# Reading a nanobody interface on acetaldehyde dehydrogenase

The starting design is a nanobody of 115 residues, set against acetaldehyde dehydrogenase from Betaproteobacteria. It meets the target with its three binding loops (CDR1, CDR2 and CDR3) and part of its framework. All structures and outcomes here are computed, so they are plausible predictions that no measurement has confirmed.

Target sequence: MVERVIPTPAAQALIDTLKKRHGPDLMFYQSHGCCDGSTPMCLKVGEMPLTPQDVRMGELAGVPFYAARAQYEYLQGGQVIIDAKPGGLGTFSLEDGENMHFAGTQRLWTDAESAWLQAHPLPGF

Starting binder sequence: QLQLVESGGGLVQAGGSMRLSCAASRNIAGLATGWHRQAPGKQRELVAKISYSIPSYADSVKGRFTISRDNTKNTVYLQMNSLKVEDTAVYYCAAAYIPSFLLYWGQGTQVTVSS

Predicted structure:
Amino acid sequence: MVERVIPTPAAQALIDTLKKRHGPDLMFYQSHGCCDGSTPMCLKVGEMPLTPQDVRMGELAGVPFYAARAQYEYLQGGQVIIDAKPGGLGTFSLEDGENMHFAGTQRLWTDAESAWLQAHPLPGF
Amino acid sequence: QLQLVESGGGLVQAGGSMRLSCAASRNIAGLATGWHRQAPGKQRELVAKISYSIPSYADSVKGRFTISRDNTKNTVYLQMNSLKVEDTAVYYCAAAYIPSFLLYWGQGTQVTVSS
């Protein structure tokens, strides 16, 4: 089984804090990022209305992770690794209230992972 | 340009109530809106936000503050009850276009809670 998105231990810990403070009905959203290191945001379900153009890429610590379709297409060449770092970025995200932000990086798929993903496409792909 | 103008701040005794208003220059129905505050010598912090019908509150104000908005008046409200001296701060209205969630700020209104 290949996960398209995974958290670091720091991101896991921050997500656990956010669940405790805001309840379990959370979501991640990755909009169009500028440059490298696009920053997904954690929100309560309903704060970002999803459309059919949004893709559920997986989950982080049980919290669903969504991206705009164009962003998913940009990211599909590798595994997205979500870390947590100190400092708020001036947004309405839940982690901004913790003076924290999430940060994404990618690693390229191995040949074995690519083969598995081709055999198990996301719904609608 | 989105412009935000706060009103309703002032001096209030501890245990009292106050209602802040924030008038927006544009339709707020598709915006995330909310309030931050900055006490002297501290970083600006989120107090409350509301996107569509989903509010969120800082732990320090839960149960005492209520955010609401009237989309027909393009106005966001913060009802502050059971006020404490530590609630003393400049309160800033904030709004963001969805899905970017990048913040636009008002000029701020002073709230002073006396003991």

Residues are numbered sequentially along each chain, without an antibody numbering scheme. The target's F92, a loop residue, lies among binder residues A32, H36, L46, K49, A94, A96, F101 and L103. The binder's CDR2 runs alongside target K44, G46, E47 and P49, while CDR3 also reaches the hydrophobic side chains of target M41, L43 and M48.

Each step makes one edit to the running best, which at first is the starting design.

## CDR3 and CDR1 around target F92

Step 1. Does F to N at position 101 compromise predicted binding relative to the running best?

Prediction: No, it's an improvement, and the edit is carried forward. In CDR3, the phenylalanine rests against target M41, L43 and F92, whereas the smaller, polar asparagine only grazes M41 and T91. Elsewhere, binder H36 gains contact with target G90 and a hydrogen bond to the backbone of T91, and the backbone of binder L46 bonds to target D96. Binder L103 loses its contact with target G90. Removing the bulky ring may let the framework settle closer to the target.

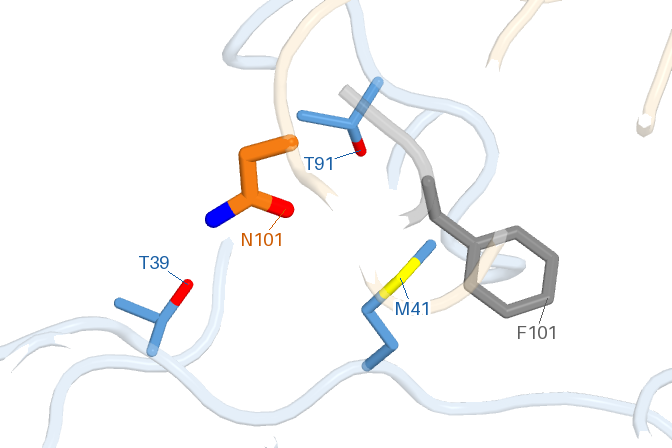
F to N at position 101 near target T39, M41 and T91, with the old binder laid onto the new pose, the old side chain gray, the new one orange and target residues blue. Only one of the repeated predictions is pictured each time, with dashes for its possible hydrogen bonds; the text counts only contacts that most of the models share.

Step 2. Is T to Q at position 33 an upgrade over the running best for predicted binding?

Prediction: No, it's a sideways move, and threonine stays. Either side chain at this CDR1 position only brushes target F92, so glutamine's longer reach finds no new partner. Binder I98 picks up contact with F92, to no evident benefit.

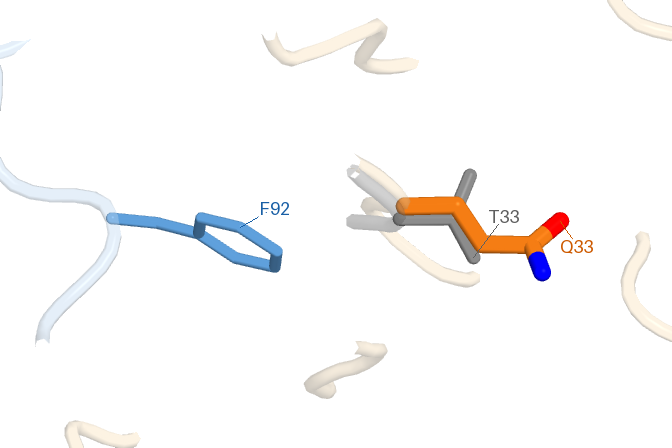
T to Q at position 33, beside target F92.

## CDR2 and neighboring CDR1

Step 3. Would the variant with K to E at position 49 be expected to bind less well than the running best?

Prediction: Yes, far less well, so lysine stays. This CDR2 lysine forms a salt bridge with target E47, donates a hydrogen bond to the backbone of target F92 and lies against that residue. With glutamate, the binder cannot be placed reliably. The reversed charge probably repels E47, and a carboxylate cannot donate the hydrogen bond.

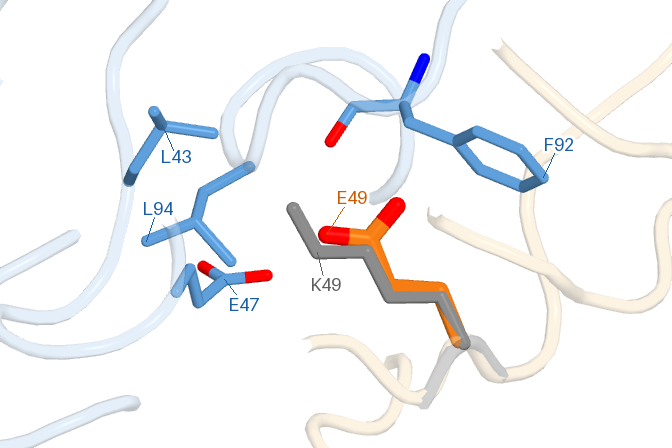
K to E at position 49, with the variant laid onto the earlier pose near target L43, E47, F92 and L94.

Step 4. Does S to T at position 56 compromise modelled binding?

Prediction: No, it matches the running best, which keeps its serine. That CDR2 serine sits at the fringe of target K44, E47 and L94. Threonine adds a methyl group and makes fuller contact with K44 and L94, but the extra packing brings no clear advantage.

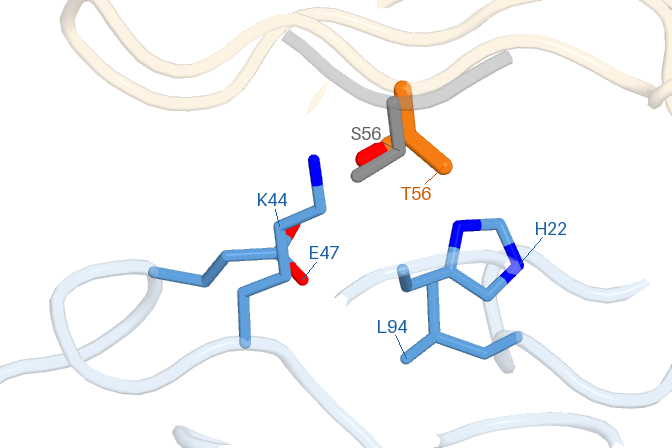
S to T at position 56, with target H22, K44, E47 and L94.

Step 5. Is G to V at position 34 an upgrade for predicted binding?

Prediction: No, it's a large downgrade, and glycine stays. This CDR1 glycine lies just within reach of target F92, and the valine variant has no dependable pose. Because glycine has no side chain, it may leave room that F92 or the surrounding binder residues need.

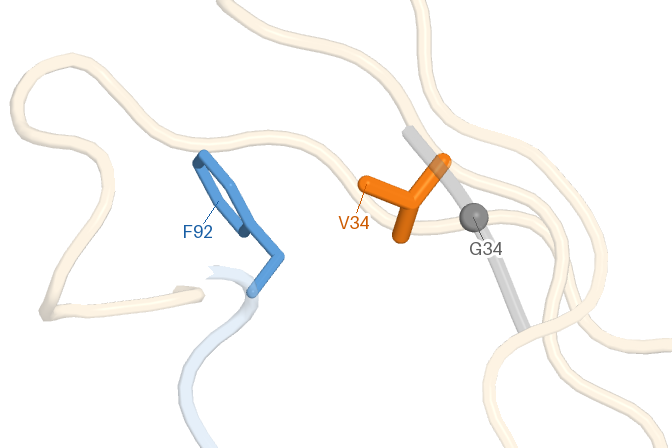
G to V at position 34, beside target F92.

## Along CDR3

Step 6. Would the variant with P to T at position 99 be expected to bind less well?

Prediction: Yes, much less well, and proline is retained. In the running best, proline lies against target Y29, S31 and M48, and threonine keeps Y29 and M48. So modest a contact change hardly explains the drop. Proline's ring restricts the backbone, and it may hold CDR3 in a useful shape.

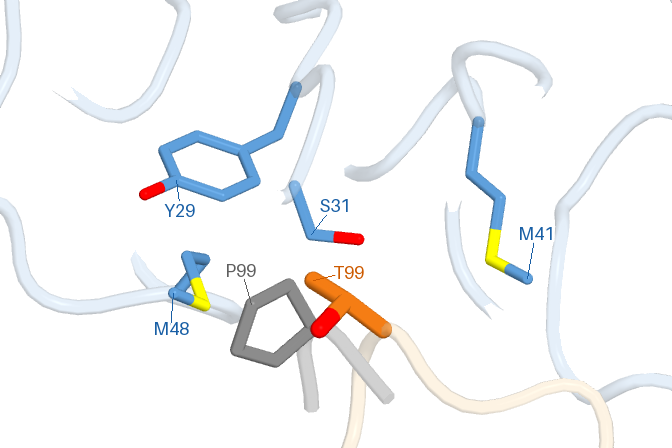
P to T at position 99, with target Y29, S31, M41 and M48.

Step 7. Does N to V at position 101 compromise predicted binding?

Prediction: Yes, it does, so asparagine stays. Valine presses against target T91, where asparagine only skims M41 and T91. Both phenylalanine and valine fare worse than asparagine, which suggests that this position suits a polar side chain better than a hydrophobic one, even when the hydrophobic one makes closer contact.

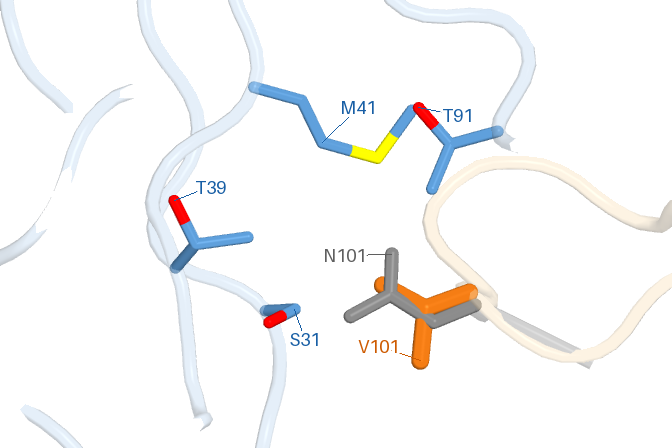
N to V at position 101, with target S31, T39, M41 and T91.

Step 8. Is L to T at position 103 an upgrade for modelled binding?

Prediction: No, it comes out about level, and leucine stays. Leucine leans on target T91 and F92, while the shorter threonine scarcely reaches G90. Binder P99 also loses contact with target Y29 and S31. These contacts seem dispensable, which supports the idea that P99 matters mainly for loop shape.

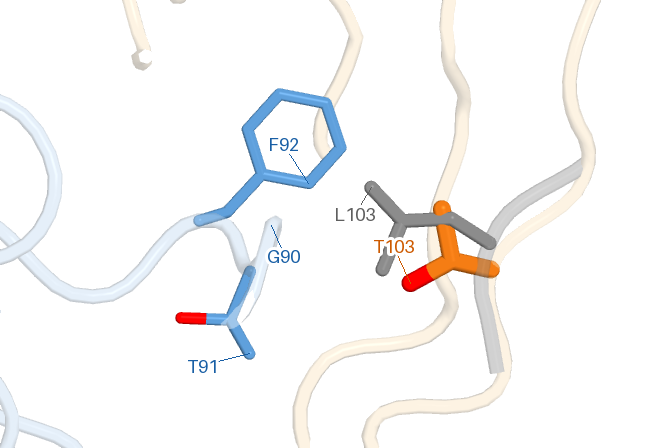
L to T at position 103, with target G90, T91 and F92.

## CDR2 beside target K44

Step 9. Would the variant with S to P at position 56 be expected to bind less well?

Prediction: Yes, by a wide margin, so serine remains. Serine makes only light contact with target K44, E47 and L94, yet the proline variant yields no trustworthy complex. Since threonine is tolerated here, the likely problem is the backbone: proline limits its angles and removes its amide hydrogen, which could distort CDR2.

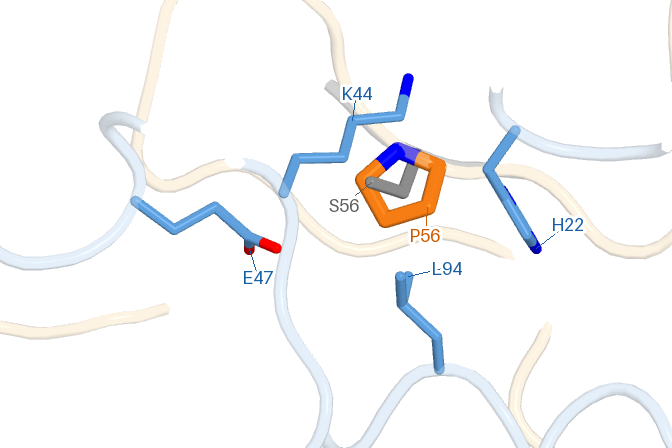
S to P at position 56, with the variant laid onto the earlier pose near target H22, K44, E47 and L94.

Step 10. Does I to L at position 54 compromise predicted binding?

Prediction: Yes, it compromises it, and the edit is dropped. Isoleucine fits against target K44, G46 and E47. Leucine keeps G46 and E47 but loses K44, and binder P99 again parts from target Y29 and S31. The two side chains are the same size, so isoleucine's branching nearer the backbone may be what suits this surface.

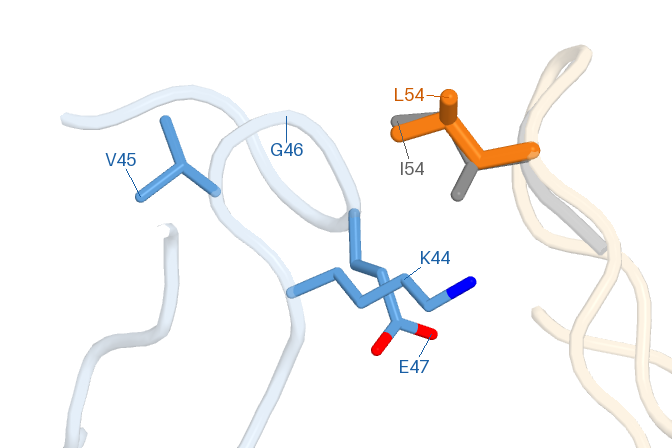
I to L at position 54, with target K44, V45, G46 and E47.

## The pocket around target F92

Step 11. Is A to Y at position 94 an upgrade for predicted binding?

Prediction: No, it's a steep downgrade, and alanine stays. Both residues touch target F92 from the base of CDR3. With tyrosine, binder S51 and I98 also reach F92, and S51 bonds to the backbone of target E47. However, binder H36 loses its contacts with target G90 and F92 and its hydrogen bond to T91. The large ring appears to crowd H36 away from the target loop.

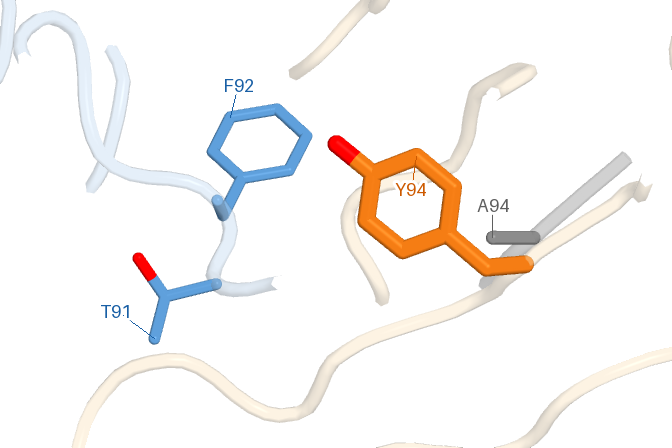
A to Y at position 94, with target T91 and F92.

Step 12. Would the variant with G to M at position 34 be expected to bind less well?

Prediction: Yes, far less well, and glycine is kept. Glycine only grazes target F92, and with methionine no convincing bound arrangement emerges. A flexible side chain thus shares the fate of branched valine, pointing to a lack of space at this position.

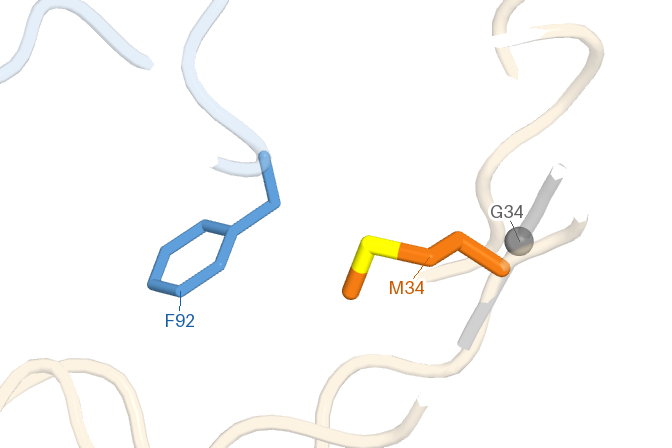
G to M at position 34, beside target F92.

Step 13. Does K to V at position 49 compromise modelled binding?

Prediction: Yes, severely, so lysine stays. Valine can supply neither the salt bridge to target E47 nor the hydrogen bond to the backbone of target F92, and the variant's placement is uncertain. Since a neutral residue also fares badly, repulsion is probably only part of glutamate's problem. Lysine's own interactions seem to be needed.

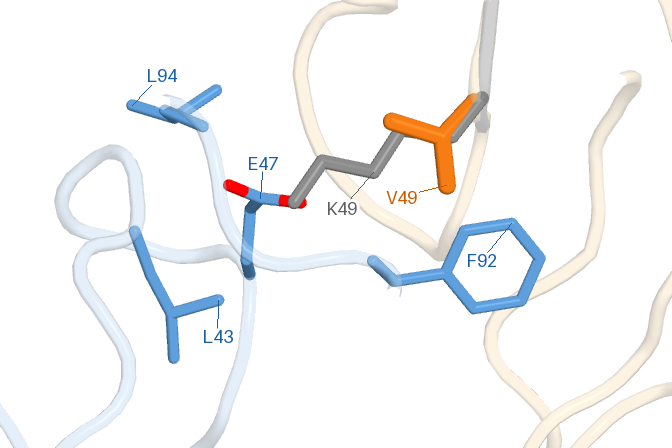
K to V at position 49, with the variant laid onto the earlier pose near target L43, E47, F92 and L94.

## The loops facing target M41 to P49

Step 14. Is I to F at position 98 an upgrade for predicted binding?

Prediction: Yes, it's an upgrade, and it joins the running best. In CDR3, isoleucine touches target L43 and M48. Phenylalanine keeps both and extends to M41 and F92, plausibly covering this hydrophobic patch more fully. Meanwhile, the hydrogen bond from binder S51 moves from the side chain of target E47 to its backbone.

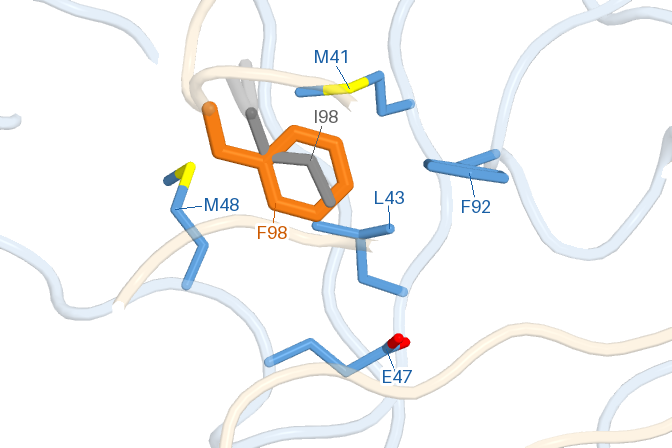
I to F at position 98, with target M41, L43, E47, M48 and F92.

Step 15. Would the variant with Y to N at position 52 be expected to bind less well?

Prediction: No, it is expected to bind better, and the edit is carried forward. The CDR2 tyrosine lies against target E47 and P49. Asparagine keeps E47, gives up P49 and adds a hydrogen bond to the backbone of target G46, so a short amide seems well matched to this loop. In the framework, binder Q43 gains a hydrogen bond to the backbone of target G88, and binder D59 forms a salt bridge with target R21. These may also contribute.

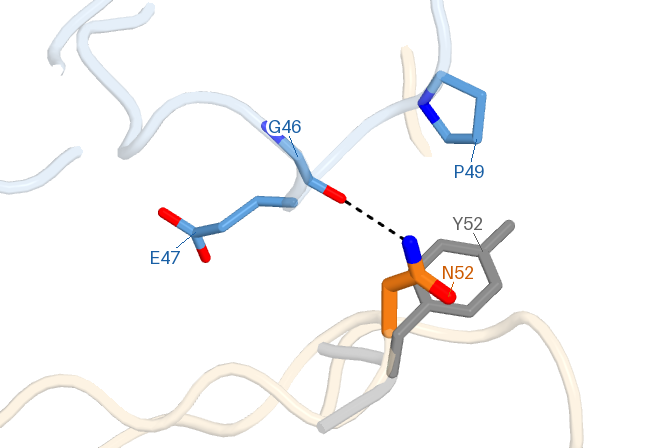
Y to N at position 52, with target G46, E47 and P49.

## The margins of the interface

Step 16. Does S to T at position 100 compromise predicted binding?

Prediction: Yes, it does, and serine stays. Neither residue has a lasting contact with the target, so direct contacts do not explain the result. Elsewhere, the hydrogen bonds from binder Q43 to target G88 and from binder L46 to target D96 disappear. Binder L46 gains target G97, and binder P99 trades target S31 for M48. The added branch may shift CDR3 and, with it, the binder's seating.

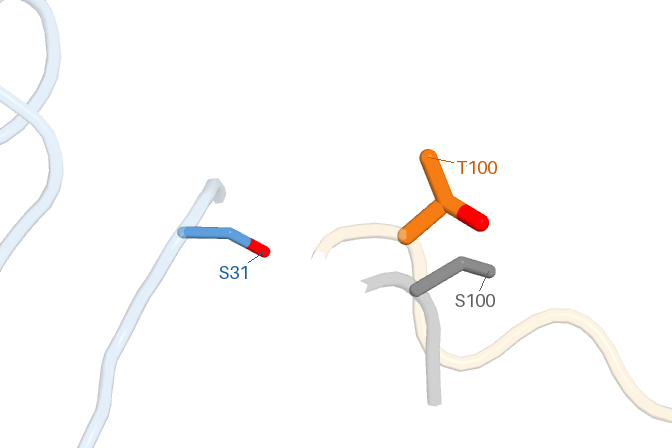
S to T at position 100, near target S31.

Step 17. Is Y to F at position 57 an upgrade for modelled binding?

Prediction: No, it's a sideways move, and tyrosine stays. Either ring at this CDR2 position makes only glancing contact with target H22, so tyrosine's hydroxyl appears to add little to the interface.

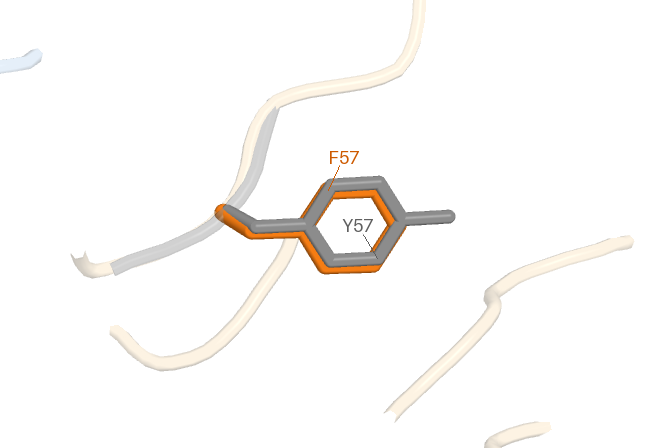
Y to F at position 57, with no target residue close enough to be drawn.

## CDR3 against target M41, L43 and F92

Step 18. Would the variant with F to L at position 98 be expected to bind less well?

Prediction: No, about as well, and the running best keeps phenylalanine. Leucine holds target M41 and L43 but lets go of M48 and F92. Binder P99 takes up contact with M48, and binder Q43 loses its bond to target G88. Both phenylalanine and leucine pack against M41, unlike isoleucine, so that reach may matter more than an aromatic ring.

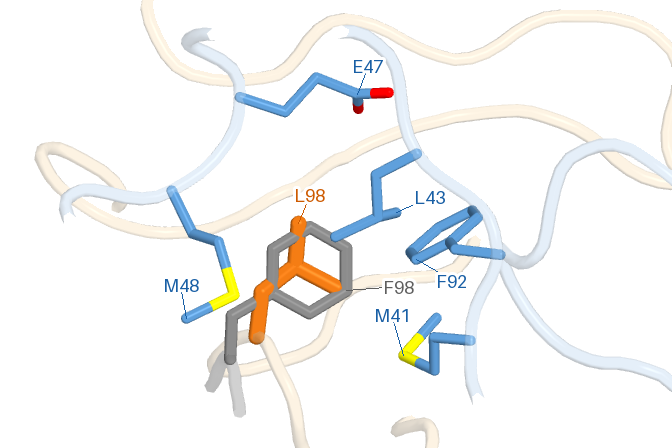
F to L at position 98, with target M41, L43, E47, M48 and F92.

Step 19. Does A to G at position 94 compromise predicted binding?

Prediction: No, it matches the running best, and alanine stays. Without alanine's methyl group, the position only brushes target F92. Binder W105 gains contact with F92 as binder A32 loses it. Binder L46 gains target G97, while the hydrogen bonds from binder Q43 and L46 to target G88 and D96 are lost. The pocket seems to accommodate extra space here far more easily than tyrosine's bulk.

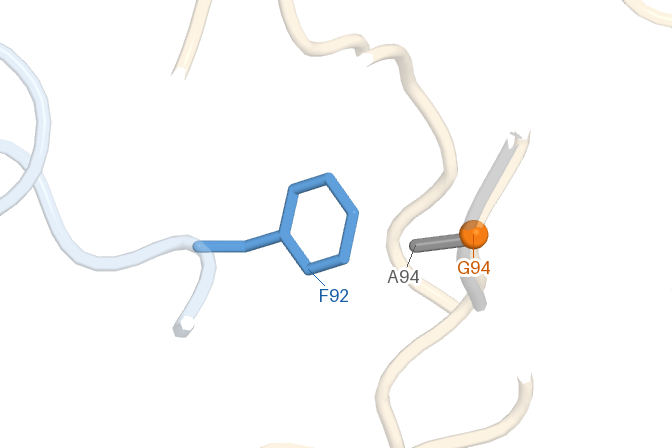
A to G at position 94, beside target F92.

## The whole interface

The overall best design comes from step 15 and carries F to N at position 101, I to F at position 98 and Y to N at position 52. It is predicted to bind far better than the starting design, and its interface is modelled with confidence.

Final binder sequence: QLQLVESGGGLVQAGGSMRLSCAASRNIAGLATGWHRQAPGKQRELVAKISNSIPSYADSVKGRFTISRDNTKNTVYLQMNSLKVEDTAVYYCAAAYFPSNLLYWGQGTQVTVSS

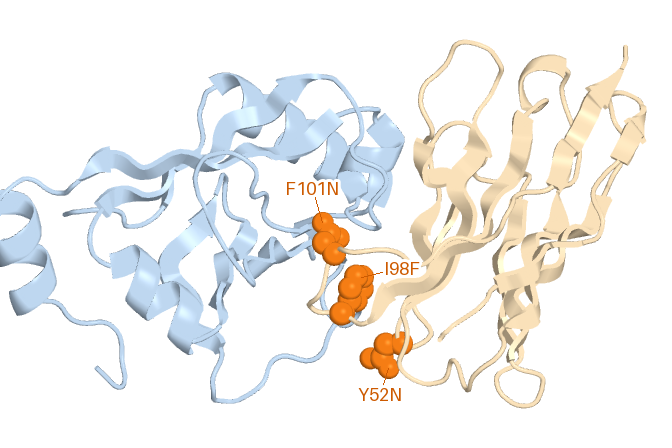
The whole final complex, with the target pale blue, the binder pale orange and the side chains that differ from the start shown as orange spheres.

The predictions favor a binder that surrounds target F92 while leaving it room. That means glycine at binder position 34 and alanine or glycine at 94, with binder H36 free to meet the target loop. They also favor lysine at binder position 49, whose charged tip links target E47 with the backbone of F92.

Around this center, the favored binder has isoleucine at 54, proline at 99 and a hydrophobic residue at 98, phenylalanine or leucine, that reaches target M41 and L43. Asparagine is preferred to the original aromatic residues at binder positions 52, where it bonds to the target backbone, and 101, where it may let the framework approach.

Binder positions 33, 57 and 103 tolerate the replacements tried, and 56 accepts threonine. The predictions argue against bulk at 34 or 94, loss of K49 or P99, proline at 56, leucine at 54, threonine at 100 and hydrophobic side chains at 101.